Designing a minibinder for an Lrp family transcriptional regulator

The target is a DNA-binding Lrp family transcriptional regulator from Actinomycetes.

Target sequence: MTEKVRAAPVDHQAAAGPVVLDELDRSVLALLRADARMSVRAIARELNRSPGAVGERIARLEAAQVITGYHAEVDLARLGYLHTLVVVRTNDDQHSDSCAETLSHLEEVHTVWVVTGSWDLVVECYVRDAFHLRELLQGTLRGIEGVIHTEAMIVLDSVGAAGEQADEHDRPVG

Starting binder sequence: MNRSLTEEQRRVLRIMRAFARARGFSNAQYFYNVDRDEYFIRADGRVFFVREEDGEIYFFELR

Here is the predicted structure of the unmutated complex.
Amino acid sequence: MTEKVRAAPVDHQAAAGPVVLDELDRSVLALLRADARMSVRAIARELNRSPGAVGERIARLEAAQVITGYHAEVDLARLGYLHTLVVVRTNDDQHSDSCAETLSHLEEVHTVWVVTGSWDLVVECYVRDAFHLRELLQGTLRGIEGVIHTEAMIVLDSVGAAGEQADEHDRPVG
Amino acid sequence: MNRSLTEEQRRVLRIMRAFARARGFSNAQYFYNVDRDEYFIRADGRVFFVREEDGEIYFFELR
């Protein structure tokens, strides 16, 4: 029997179940996802609502962790980094989970997806150059238990993405 | 501008971009697979691989 040393309730936002959004909430979120720099007054004007009502909704969405943060979207390739995707096959699900955990702490790694199909993980990385990429693959990935195969792809360019709000949550934040 | 791309990668990228523009793809991502030494385009749910024969580049769609 393991005794849990519990003093005070944990304030980790173990809040209520799924957050229910009404029409105003969804409209505010859509505008902020399209342009996070919109002022409360601009949003209110767009939605024909009072700034006070919009401000209260934003504050509530932040407190409920529906809005988890605000970040600049940065094109690291324009700063000279190589945008790389590494696909990884592991020998079982336990090693996939442990590999994903290990990789998620690396500075070069922006996103790790656990996927289905021929590969088990997709890893999005930004590295300084081809040498840095080789060192990451050989020096780090080779040392992770359970990794049986990798392939690295350099993203040379991207054009015409939907570009708005939908893809922002799938991209790394620098 | 991406200074980390090689001159060859930039050359092939230009050709891949021209291919994608000619076909009017709404979304295109351009890749180089380091392990296979292979260039490919992922665009609007389709995948095209680059082949070079006799100094000419052409594209294959794998389905």
């Amino acid at each position: 029997m393991t005794e849990k040393v519990r003093a005070a309730p944990v304030d980790h936002q173990a809040a209520a179940g799924p957050v229910v959004l009404d029409e105003l909430d969804r409209s505010v979120l859509a505008l902020l996802r399209a342009d996070a720099r919109m002022s409360v007054r601009a949003i209110a004007r767009e939605l024909n609502r009072s700034p006070g009502a919009v401000g209260e909704r934003i504050a509530r969405l932040e407190a409920a962790q529906v809005i988890t943060g605000y970040h600049a979207e940065v094109d690291l390739a324009r700063l000279g980094y190589l945008h790389t995707l590494v696909v990884v096959r592991t020998n079982d699900d336990q090693h996939s989970d442990s590999c994903a955990e290990t990789l998620s702490h690396l500075e070069e790694v922006h996103t790790v997806w656990v996927v289905t199909g021929s590969w088990d993980l997709v890893v999005e990385c930004y590295v300084r150059d081809a040498f840095h990429l080789r060192e990451l693959l050989q020096g780090t990935l080779r040392g992770i238990e359970g990794v049986i195969h990798t392939e690295a792809m350099i993203v040379l360019d991207s054009v015409g993405a939907a570009g708005e709000q939908a893809d922002e949550h799938d991209r790394p934040v620098g | 501008m991406n200074r980390s791309l090689t001159e060859e990668q930039r050359r092939v990228l230009r050709i891949m971009r021209a291919f994608a523009r000619a076909r009017g793809f709404s979304n295109a991502q351009y890749f180089y697979n380091v392990d296979r030494d292979e260039y490919f385009i992922r665009a609007d749910g389709r995948v095209f691989f680059v082949r070079e024969e006799d100094g000419e580049i052409y594209f294959f769609e794998l389905r």

Every structure and binding outcome here is a computed prediction, and nothing has been measured.

1. We begin with N33→Q + V34→F in the binder. N33, on its first strand, hydrogen-bonds to target E151 and touches M153, while V34, in the following loop, rests against target I154 and pairs with the backbone of A152. Predicted binding is weaker, so we keep the starting design. Q33 holds on to E151 but leaves M153, and F34 keeps the backbone bond while trading I154 for target L133, R134, L137 and A152. The new contacts may not repay the lost ones, though either mutation could be responsible.

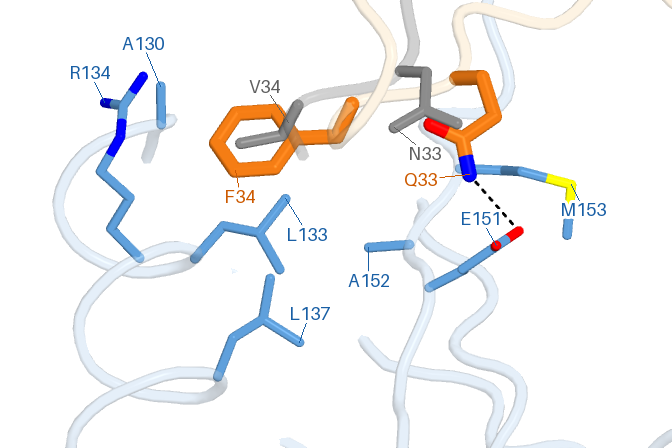
N33→Q + V34→F, with old side chains in gray, new ones in orange, and target residues including L133, R134, L137, E151 and M153 in blue. Here and below, any dashes link polar atoms that lie close in one sampled model; a bond that most other predictions lack is treated as absent in the text.

2. Next comes R17→Q + N33→R. R17, on the binder's first helix, forms a salt bridge with target D157, and N33 meets target E151 and M153. Computed binding is about unchanged, and the pair is not kept. Q17 now hydrogen-bonds to D157, while R33 forms a salt bridge with E151 and still touches M153. Both mutations could be neutral, or their effects could cancel.

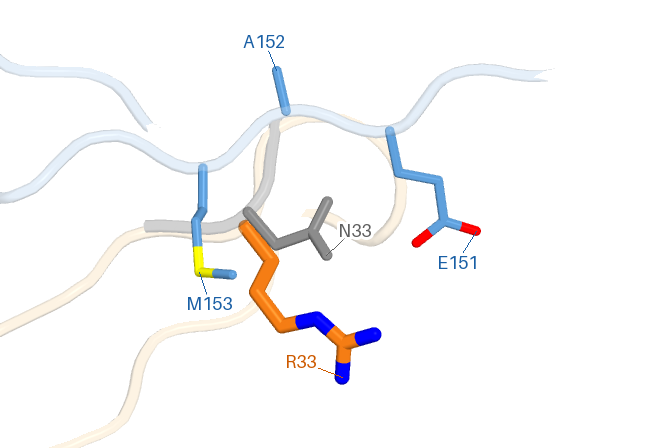
N33→R beside target E151, A152 and M153.

3. Now take A28→Y, at a strand position whose backbone hydrogen-bonds to that of target V159. This design ranks lower than the best design so far. The backbone bond survives, the tyrosine leans on V159, and binder Q29 gains contact with target S158. Those additions do not explain the loss, though the large ring may be awkward to accommodate.

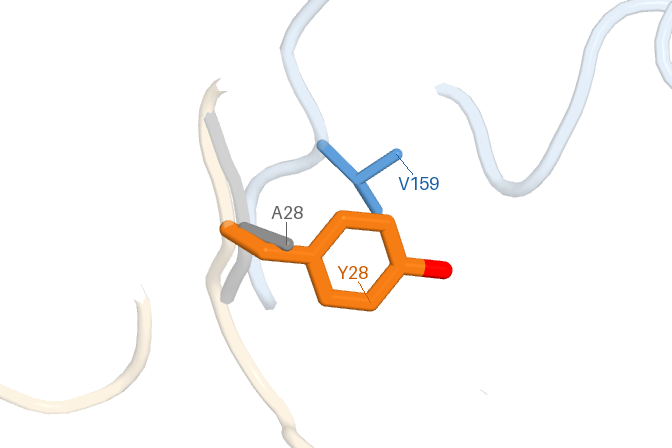
A28→Y near target V159, with the old binder overlaid on the new pose.

4. One step along the strand, Q29→F replaces a glutamine that only grazes target D157 and S158. The result is a poorer predicted binder. F29 lies against S158, and binder V34 adds contact with target A152. A small polar serine probably offers an aromatic ring little useful burial.

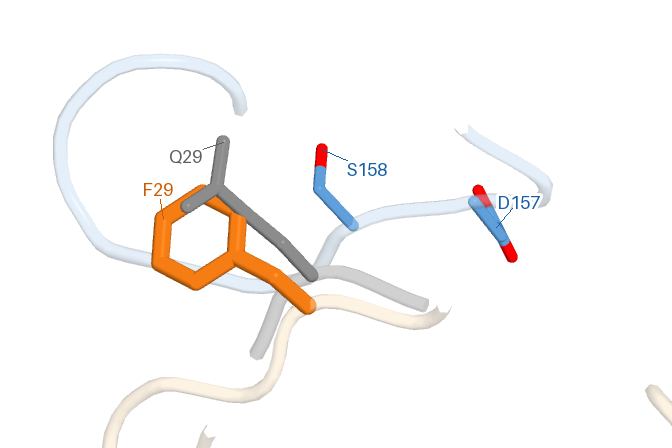
Q29→F next to target D157 and S158.

5. Q29→L puts an aliphatic side chain in place of that same glutamine, at the fringe of target D157 and S158. Computed binding goes down. Leucine also reaches S158, so the two trials together suggest that bulky hydrophobic groups are a poor match for this polar spot.

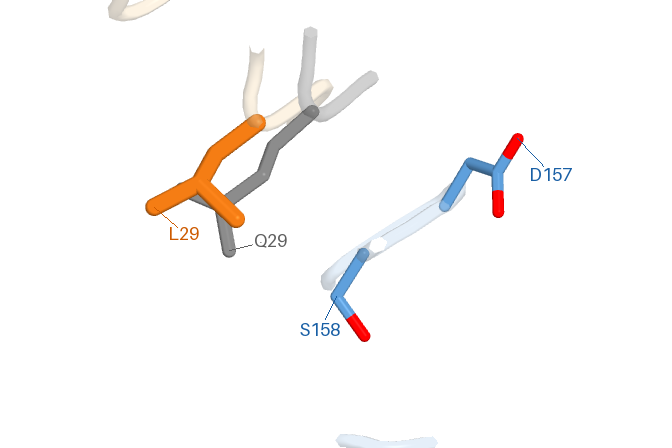
Q29→L next to target D157 and S158.

6. In M16→I + N27→T, the binder's helical M16 starts out just brushing target L156, and its loop residue N27 sits against target G160. The pair is expected to make a weaker binder. I16 has no lasting contact with the target, while T27 still meets G160. Both new side chains branch close to the backbone, which might strain the helix or the loop, but we cannot separate their effects.

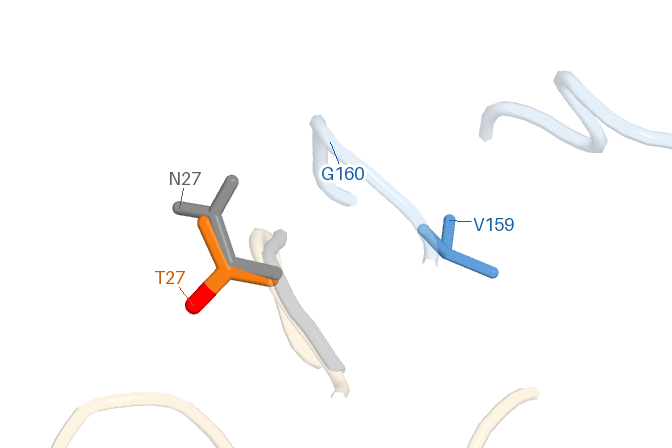
N27→T near target V159 and G160, with the old binder superimposed on the new pose.

7. M1→I changes the binder's first residue, which makes no persistent contact with the target. The design ranks about level with the start, which we retain. Isoleucine finds no regular partner either, so this position probably contributes little to the interface.

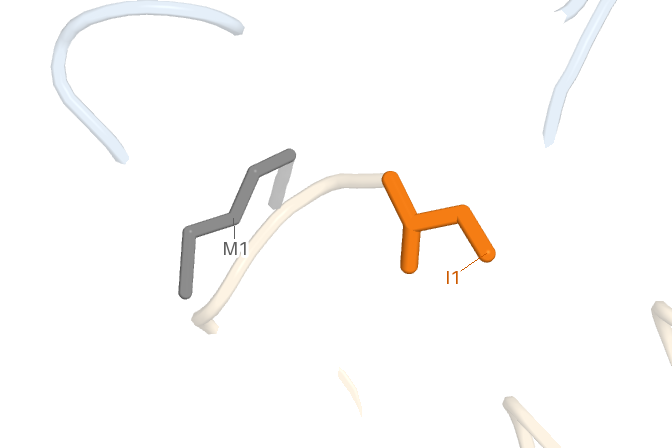
M1→I, with the old binder overlaid on the new pose and no target residue near enough to draw.

8. With N27→Y, we return to the loop asparagine that rests on target G160. Predicted binding is weaker. The tyrosine contacts target V159 instead. Elsewhere, binder S4 and V34 gain contact with target G80 and A152, respectively, but S4 loses its hydrogen bond to the backbone of target R128. With threonine also part of a losing design, asparagine may simply fit this loop better.

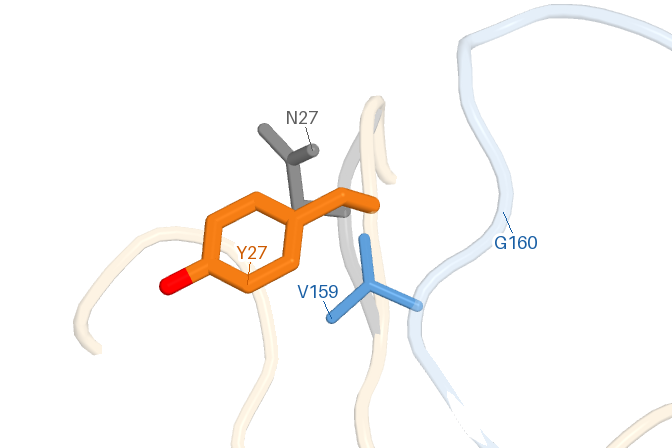
N27→Y beside target V159 and G160, with the old binder laid over the new pose.

9. Consider L13→I + S26→T. L13 reaches from the binder's helix to target L156 and D157, while S26, in a loop, skims target V159, G160 and A161. This design ranks lower. I13 keeps both partners, and T26 remains at the edge of V159 and G160. The contacts hardly account for the drop, although isoleucine's branching may suit the helix less well.

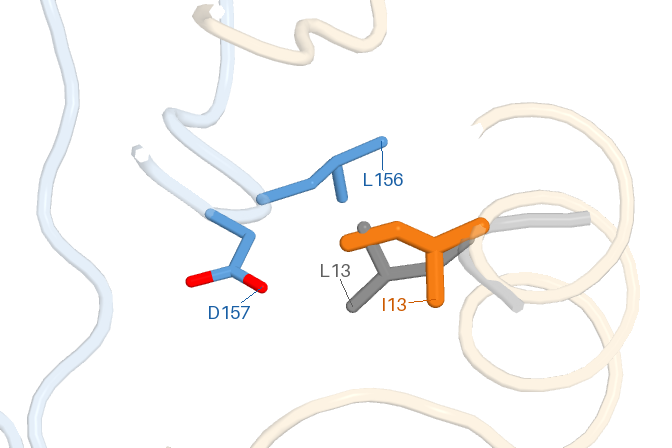
L13→I against target L156 and D157.

10. L13→F + Y30→I alters two binder residues facing the same patch. L13 touches target L156 and D157, while Y30 pairs with the backbone of both and lies against D157. Computed binding goes down sharply. The binder cannot be placed reliably, so we have no new contacts to read. A larger helix residue and a smaller strand residue might disrupt how those elements fit together against the target.

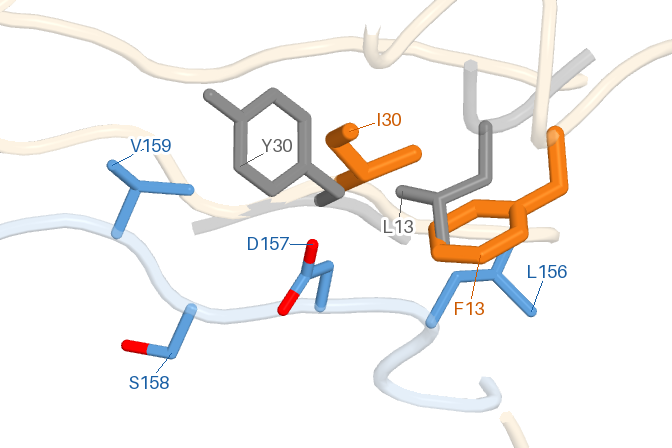
L13→F + Y30→I with target L156, D157, S158 and V159.

11. Still working from the starting design, we try R17→Q alone, replacing the arginine that forms a salt bridge with target D157. Predicted binding is stronger, and this becomes the best design so far. Q17 hydrogen-bonds to D157, and perhaps the shorter, neutral side chain is easier to hold in place. Looking back at trial 2, we can infer that N33→R cancels this benefit despite its new salt bridge.

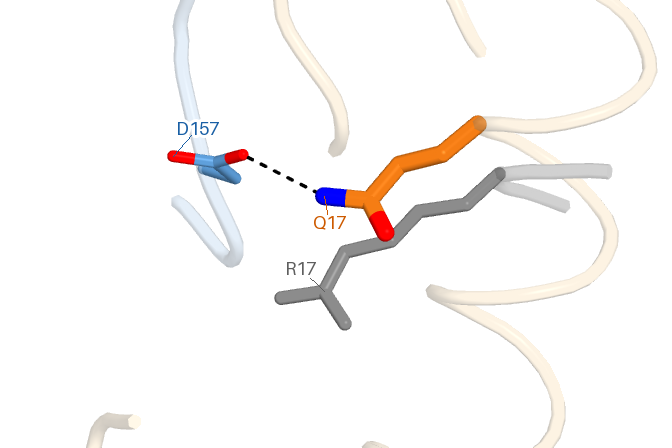
R17→Q beside target D157.

12. On top of Q17 comes S4→N + Y30→F. Binder S4, in the opening loop, hydrogen-bonds to the backbone of target G80 and touches L82, while Y30 runs alongside target L156 and D157. The design ranks higher, and both mutations carry forward. N4 keeps the serine's contacts and adds a bond to the backbone of target R128. F30 preserves the strand pairing and reaches target V159, although binder Y32 loses its packing against target I154. The gain could come from the amide's longer reach, the ring's lower polarity, or both.

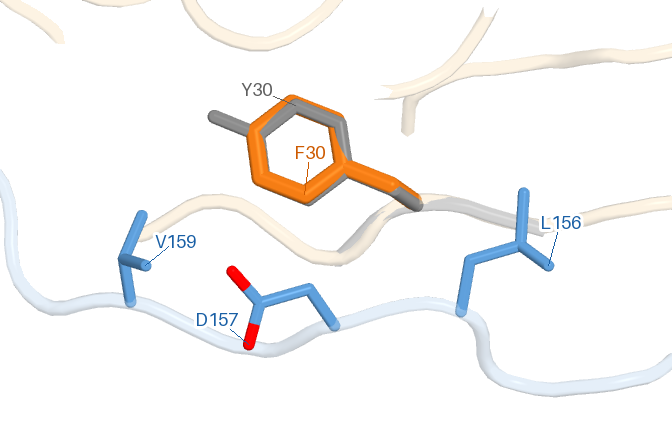
Y30→F near target L156, D157 and V159, with the old binder overlaid on the new pose.

13. Next is S26→E + F60→L. S26 lies at the margin of target V159, G160 and A161, and F60, on the binder's fourth strand, has no consistent target partner. Computed binding holds roughly steady, and neither mutation is kept. E26 only skims V159 and G160, and L60 remains unengaged, so both are probably too peripheral to matter much.

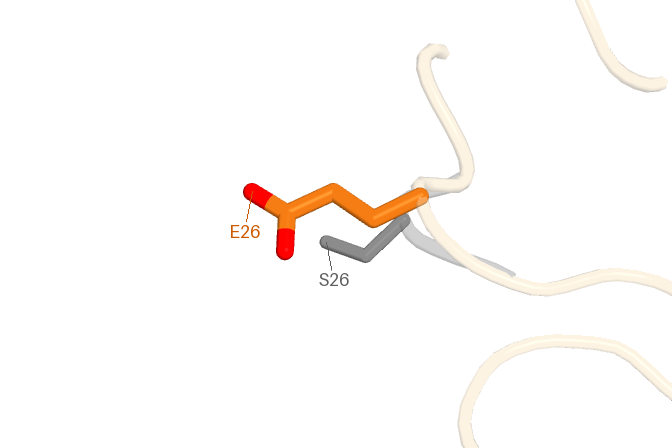
S26→E, with the old binder superimposed on the new pose and no target residue close enough to show.

14. L5→F + Q29→T changes a loop leucine resting on target L156 and the strand glutamine that grazes target D157 and S158. We get a better predicted binder, now the best design so far. F5 spans target L82 and L156, and T29 meets S158. Binder R3 gains a hydrogen bond to the backbone of target L79, while N4 lets go of L82. A ring bridging two leucines is plausibly helpful, and threonine is small, polar and suited to strands, but neither mutation is tested alone.

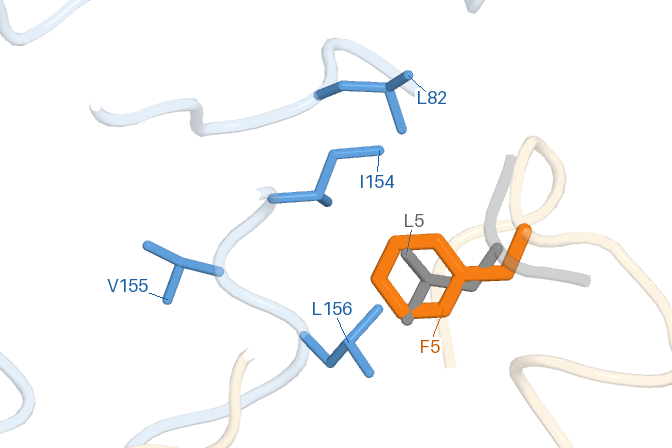
L5→F among target L82, I154, V155 and L156.

15. Now we try L13→Q + Y39→W. L13 contacts target L156 and D157, and Y39, on the binder's second strand, also presses against L156. Predicted binding is far weaker, and the pair is dropped. No dependable arrangement of the complex emerges. A polar glutamine may be costly beside that leucine, or the larger tryptophan may crowd it.

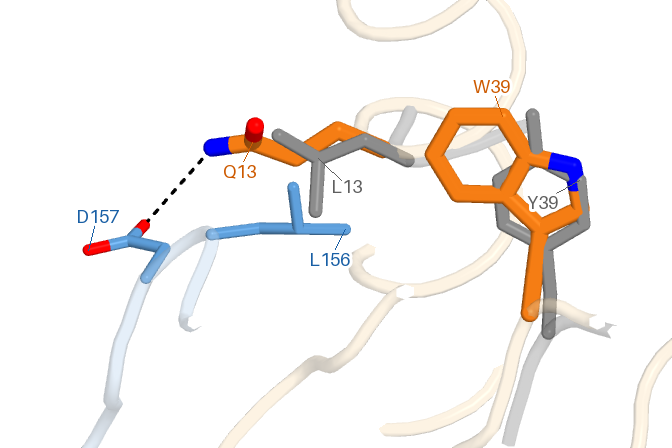
L13→Q + Y39→W around target L156 and D157.

16. In F5→I + F31→W, the outgoing F5 bridges target L82 and L156, and F31, on the binder's first strand, covers target L85 and V155. The design ranks lower than the best design so far. I5 retains only L156, while W31 keeps its partners and adds target M153. Binder N4 regains L82, but N2 loses contact with target G80 and R3 loses its bond to target L79. A loosened opening loop is a reasonable explanation, though the tryptophan's bulk may also matter.

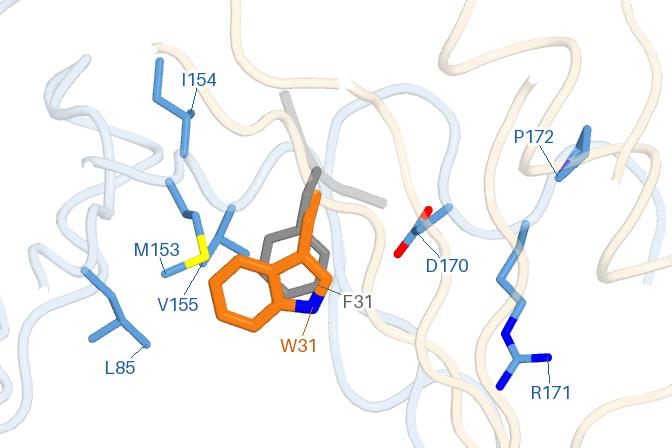
F31→W with target residues including L85, M153, I154 and V155.

The best design overall comes from trial 14 and carries S4→N + L5→F + R17→Q + Q29→T + Y30→F. It is expected to be a much stronger binder than the start, and its interface is modelled with confidence.

Final binder sequence: MNRNFTEEQRRVLRIMQAFARARGFSNATFFYNVDRDEYFIRADGRVFFVREEDGEIYFFELR

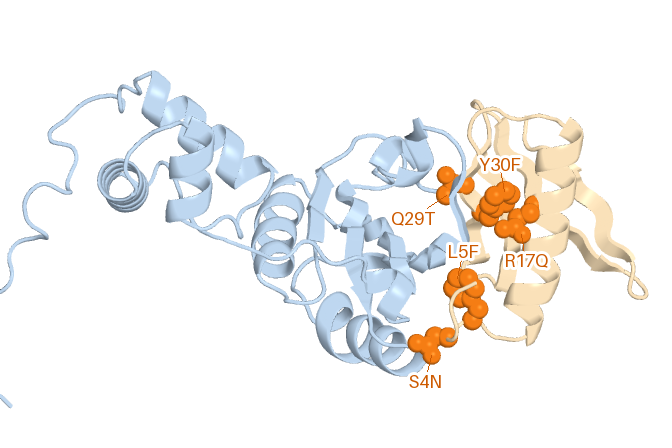
The final complex, with the target in pale blue, the binder in pale orange, and side chains that differ from the start as orange spheres.

So what does this target want? The predictions favor a binder strand laid along the target's A152 to V159 stretch, with backbone hydrogen bonds from binder A28, F30, Y32 and V34. Hydrophobic side chains surround that pairing: binder F5, L13, Y32 and Y39 gather around target L156, F31 covers target L85 and V155, V34 meets target I154, and F40 meets target M153.

Around this core, the predictions favor glutamine over arginine at binder position 17, facing target D157. They also favor N4 together with F30, and F5 together with T29, with the opening loop bonding to the backbone of target L79 to Y81 and R128. At the far end of the strand, binder N33 and R36 keep polar contacts with target E151, and binder D35 forms a salt bridge with target R142.

The predictions argue against aromatic rings at binder positions 27 to 29, leucine at 29 and arginine at 33. They also suggest keeping L13, since every design that replaces it ranks lower, two of them drastically, although each carries a second mutation. Added contact alone is a poor guide here, because several larger side chains touch more of the target while computed binding goes down.